Side-chain swaps in a minibinder against a carboxymuconolactone decarboxylase-like protein

The target was a carboxymuconolactone decarboxylase-like domain-containing protein from Alphaproteobacteria: MIQGFEPIRDAEWPAEIADMLSGFAGGLNVYRTMAHHPALLRAWSNLREHVVNQTSLGAEQSEVVILRTGTRLGSSYEWHQHIIRGRKAGLSDARIARLGGPLDAITGGDALLAKAVDELFDNNRLSPETCAELSLRIGKHGILDLLATVGFYSTLGYLLNSFETPLDQSIADELTRQPLGA

The starting design was a 68-residue minibinder: RRFARPLTEAERLDLYFREYKEWRRRRGRGPNMGEFSRIFAEVLERGRGLSDEEVLAKIDEIFDEAAQ

Two binder helices met the site. From the first, E9 reached target A172, D173 and T176, L13 lay against target H80, and F17 against target S76. From the second, M33 nestled among target T71, W79 and G100, while F36, S37, A41 and L44 lined a surface formed by target W79, H80, T176, P179 and L180. The backbones of binder M33 and G34 hydrogen-bonded to that of target G100. All structures and binding effects described here were computed, not measured in a laboratory.

The first step, L44->Q, replaced a second-helix leucine resting on target T176. Predicted binding went down relative to the starting design, and the swap was dropped. The glutamine still touched T176 and added a hydrogen bond to it. Elsewhere, the binder's M33 backbone gained a bond to target W79, while binder E9 lost target D173. The new bonds may not have repaid the cost of taking a polar amide out of water.

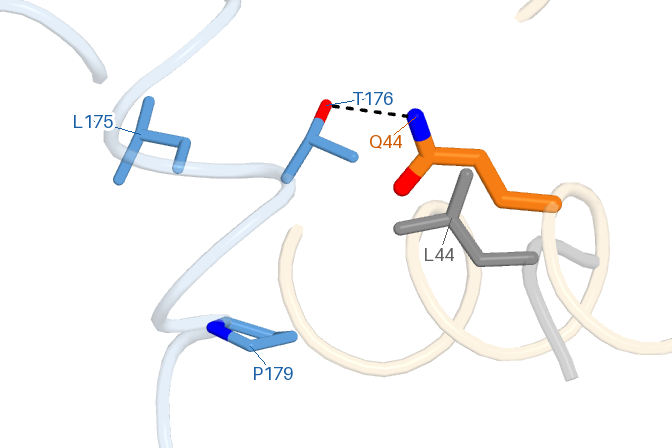
L44->Q, with the old side chain in gray, the new one in orange, and target L175, T176 and P179 in blue. Only one of the repeated predictions is pictured each time, with dashes for its possible hydrogen bonds; the text follows the consensus of the predictions, so the two can differ.

F17->W enlarged the first-helix ring that lay against target S76. Introduced into the binder, it improved the predicted affinity and was carried forward. Tryptophan touched the same serine, so no new partner explained the gain, though its broader ring may have covered that surface more fully.

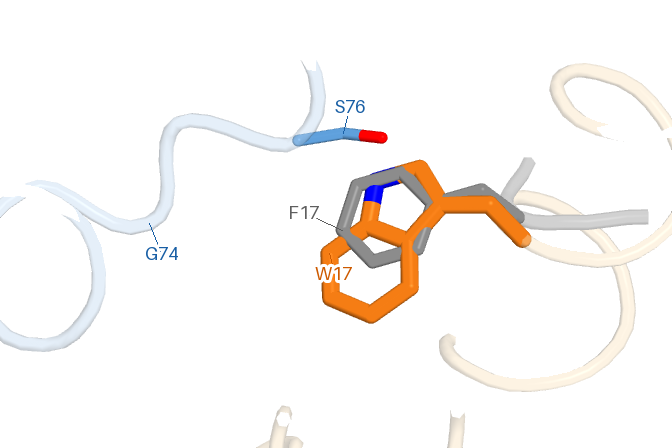
F17->W beside target G74 and S76.

E22->R reversed a first-helix charge that had no lasting contact with the target. In this variant, the binder's modelled hold was essentially unchanged, and glutamate stayed. Arginine found no partner either, which probably explained the indifference.

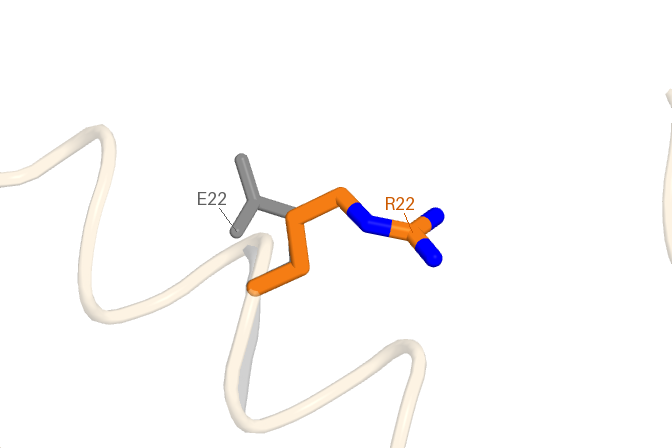
E22->R, with no target residue near enough to draw.

E9->S shortened the first-helix residue that touched target A172, D173 and T176 and hydrogen-bonded to the threonine. The swap was predicted to improve binding and joined W17 in the best design so far. Serine stayed against A172 and hydrogen-bonded to target Q169 and to both the side chain and backbone of D173. A small hydroxyl plausibly suited this spot better than a long acidic side chain beside another acid.

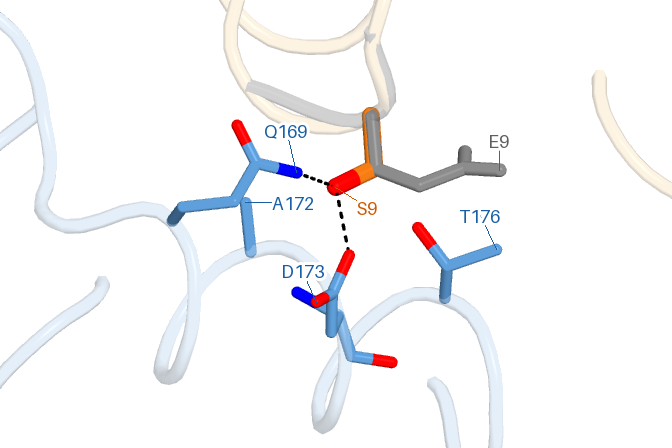
E9->S among target Q169, A172, D173 and T176.

L15->A trimmed a first-helix leucine that did not engage the target. Following the swap, the target was expected to be bound about as well as by the best design so far, and leucine was retained. Alanine also made no persistent contact, suggesting that the interface did not need bulk here.

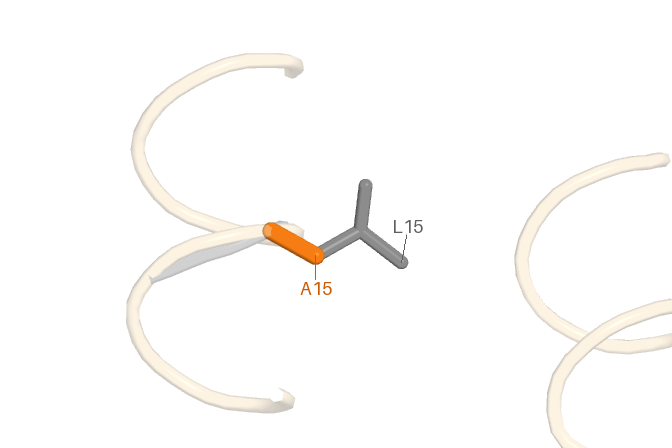
L15->A, with no target residue within drawing range.

E19->R reversed another first-helix charge lacking a regular target partner. By the model's reckoning, the variant was about as good a binder as the best design so far, and it was not adopted. Arginine likewise stayed out of the interface, where its charge presumably mattered little.

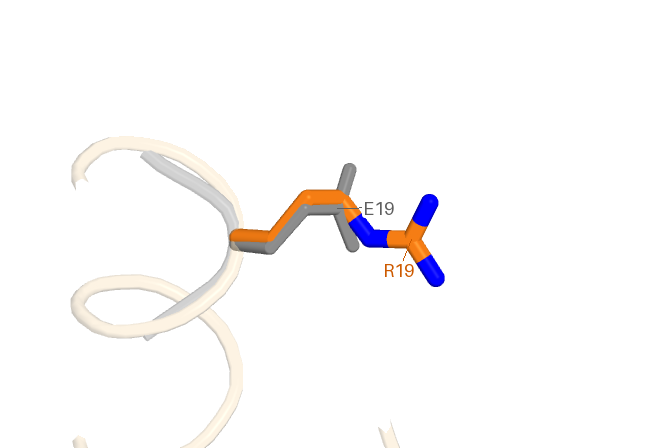
E19->R, without any target residue close by.

The next step combined W17->F/E19->R/P31->V/R38->F. Binder W17 lay on target S76, whereas E19, the loop residue P31 and the second-helix R38 had no stable target contacts. Computed binding went up, and all four swaps were carried forward. F17 still met S76, R19 and V31 remained unengaged, and F38 settled against target A97, L180 and G181. Binder L44 also gained target P179, while binder G34 lost its backbone bond to target G100. An aromatic ring covering a nonpolar patch was the likeliest explanation, but F38 was never tested alone, so the gain belonged to the set.

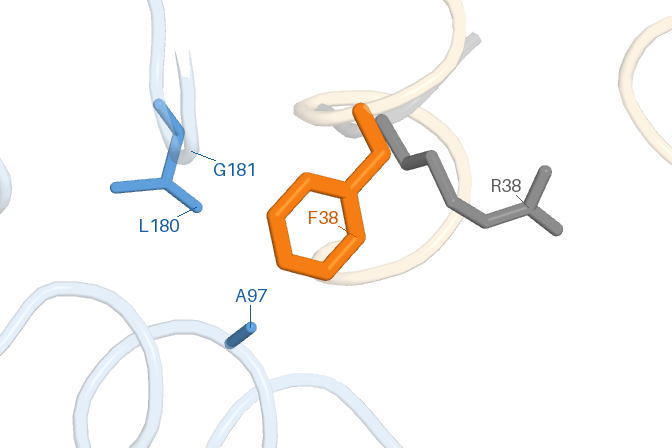
R38->F beside target A97, L180 and G181.

S9->T added a methyl group to the serine that touched target A172 and bonded to Q169 and D173. It gave a severely compromised predicted affinity and was discarded. Threonine kept only the A172 contact. Binder F38 lost target A97 and G181, and binder F40 lost its contact with target L175, although binder M33 and S37 gained hydrogen bonds to target W79 and H80, respectively. The branched side chain may have turned the hydroxyl away from its partners and shifted the binder.

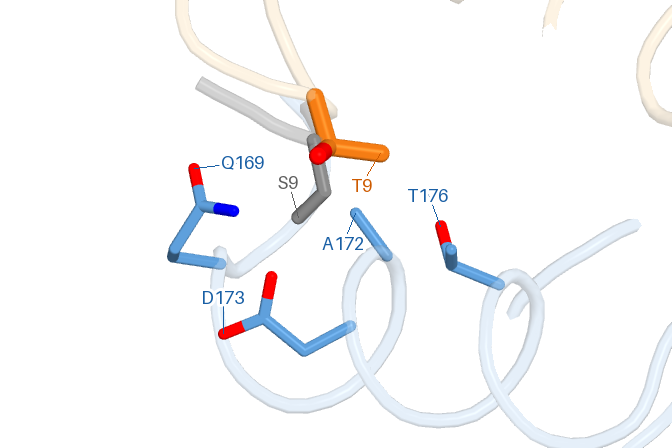
S9->T among target Q169, A172, D173 and T176.

A41->W placed a large ring where a second-helix alanine touched target P179. In this variant the modelled hold on the target was much weaker, so alanine stayed. Tryptophan reached target L175 and T176 as well as P179, but binder F40 lost L175, and binder F38 lost target A97 and G181. The ring seemed to act as a wedge, making contacts at its neighbours' expense.

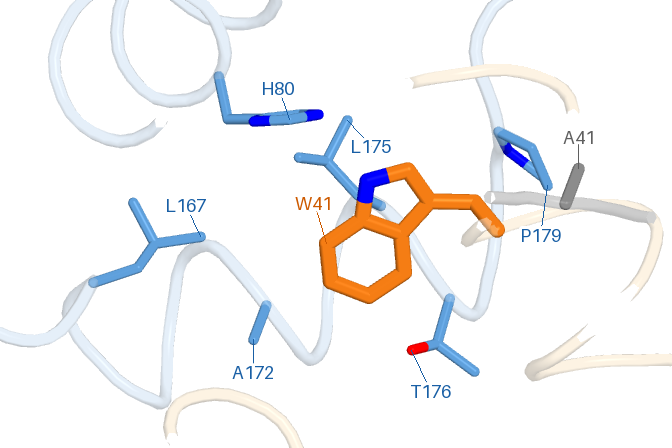
A41->W, with the old binder laid onto the new pose, near target L175, T176 and P179.

S9->L/M33->Y/S37->V/F38->N altered both helices. S9 had bonded to target Q169 and D173, and M33 had fitted among target T71, G74, W79 and G100. S37 had bonded to target W79 and touched L180, part of the patch under F38. The combination was predicted to impair binding greatly and was rejected. The binder could no longer be placed reliably, leaving its contacts unknown. Removing both serine hydroxyls could have contributed, but no single swap could be blamed.

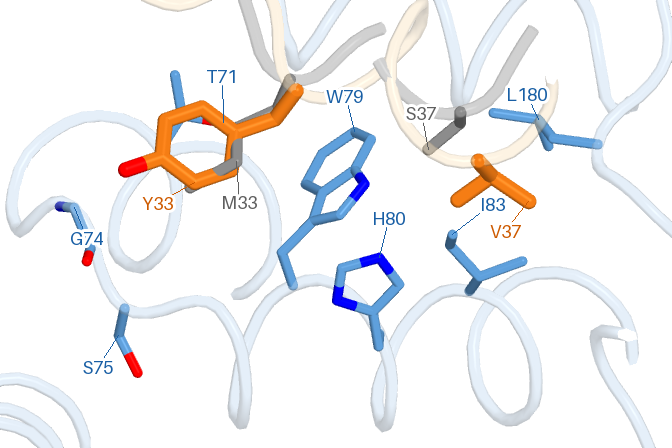
M33->Y/S37->V near target T71, G74, W79, H80 and L180.

S9->L/A10->H/F17->N/M33->W changed the same serine and methionine, along with F17 on target S76 and A10, which grazed target L167, Q169 and A172. Following these swaps, the target was expected to be bound far worse, and none was kept. No dependable arrangement of the complex emerged. Crowding at positions 9, 10 and 33 and loss of the ring at 17 were all possible causes.

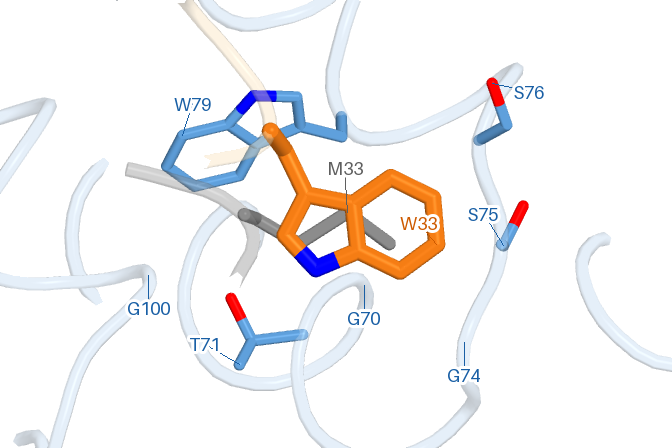
M33->W near target T71, G74, W79 and G100.

L13->H/F17->L/N32->L/F40->Y came next. L13 had rested on target H80 and L167, F17 on target S76 and F40 on target L175, while the loop residue N32 brushed target G100, G101 and P102. By the model's reckoning, this was a much weaker binder than the best design so far, and it was set aside. Its position on the target was uncertain, so any penalty for adding polar groups at 13 and 40 remained conjecture.

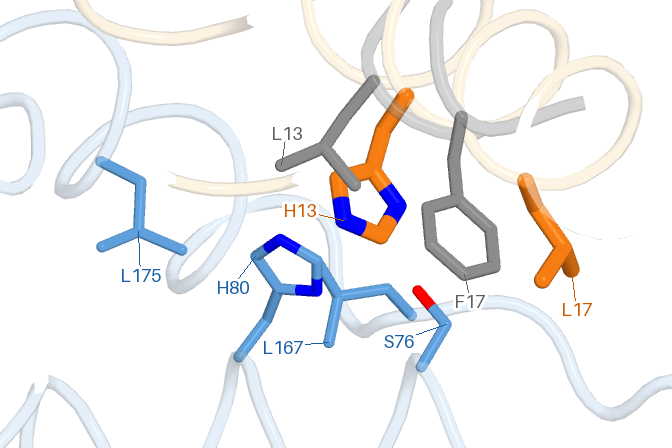
L13->H/F17->L near target S76, H80, L167 and L175.

T8->S/S9->L/M33->R/A41->L replaced the loop threonine and neighbouring serine that both bonded to target Q169, the methionine beside target W79, and the alanine on target P179. Predicted binding fell sharply, and the set was dropped. With no trustworthy placement, contacts could not explain the fall. A charge in the methionine's niche or extra bulk at 9 and 41 might have been responsible.

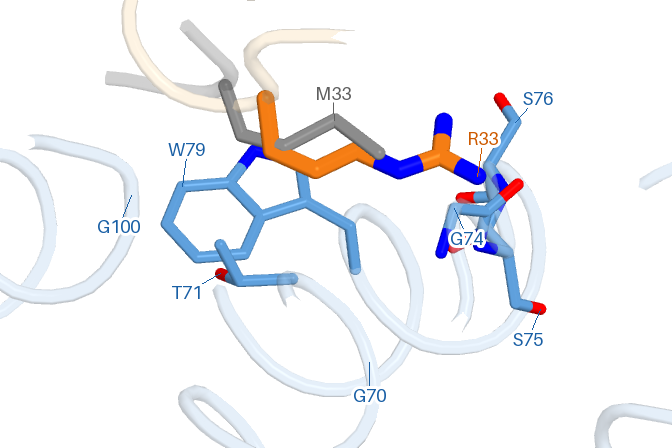
M33->R near target T71, G74, W79 and G100.

M33->A, made alone, cut back the side chain lying among target T71, G74, W79 and G100. It gave a greatly reduced computed affinity, and methionine was retained. Alanine kept the backbone bond to G100, still touched W79 and bonded to it through the backbone, but no longer lay against T71, G74 or G100. Binder F40 and L44 also lost target L175 and P179, respectively. Backbone bonds apparently could not replace a long, flexible, nonpolar side chain filling this niche.

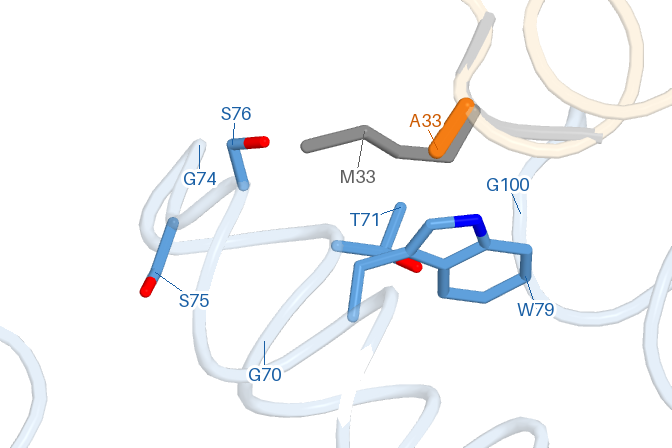
M33->A near target T71, G74, W79 and G100.

A10->M/M33->I/F36->M/L44->H changed that methionine again, together with A10 near target L167, Q169 and A172, F36 on target H80, and L44 on target T176 and P179. The variant's predicted hold was far weaker, and it was not kept. No reliable binding geometry was found. Branching at 33, loss of the ring at 36 and polarity at 44 were among the plausible but inseparable causes.

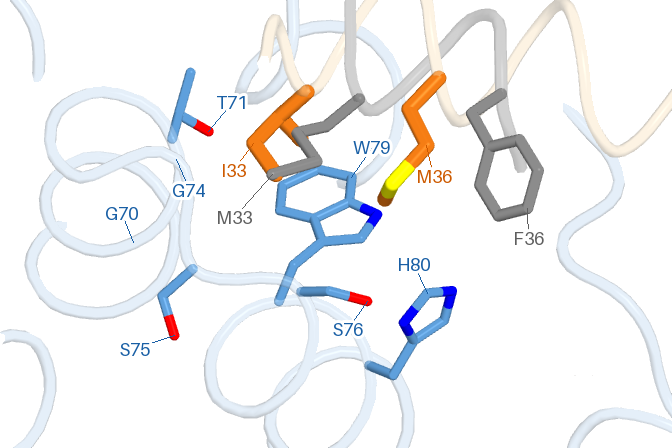
M33->I/F36->M near target T71, G74, W79 and H80.

The best design overall carried E9->S/E19->R/P31->V/R38->F and was predicted to bind far better than the start, with a confidently modelled interface: RRFARPLTSAERLDLYFRRYKEWRRRRGRGVNMGEFSFIFAEVLERGRGLSDEEVLAKIDEIFDEAAQ

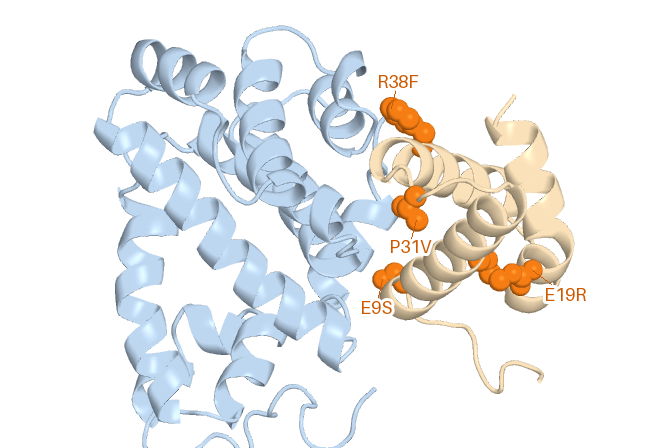
The final complex, with the target in pale blue, the binder in pale orange, and side chains that differ from the start as orange spheres.

The predictions favored a small, unbranched hydroxyl at binder position 9, facing target Q169 and D173, and methionine at 33, filling the niche beside target W79 while its backbone paired with G100. Single swaps also supported a small residue at 41 and leucine at 44, against target P179 and T176. An aromatic ring suited position 17, over target S76. Tryptophan was preferred there in the direct comparison, but was never tried alongside F38.

Other features of the favored interface were not tested singly. Binder F38 covered target A97, L180 and G181, and the nonpolar L13, F36 and F40 lay across target H80, L167 and L175. Binder T8 and S37 hydrogen-bonded to target Q169 and W79, respectively, and binder R18 formed a salt bridge with target E164. Single swaps at 15, 19 and 22 made little predicted difference. The predictions argued against an acid or a branched side chain at 9, truncation at 33, a bulky ring at 41 and a polar amide at 44, and against replacing several established interface residues at once.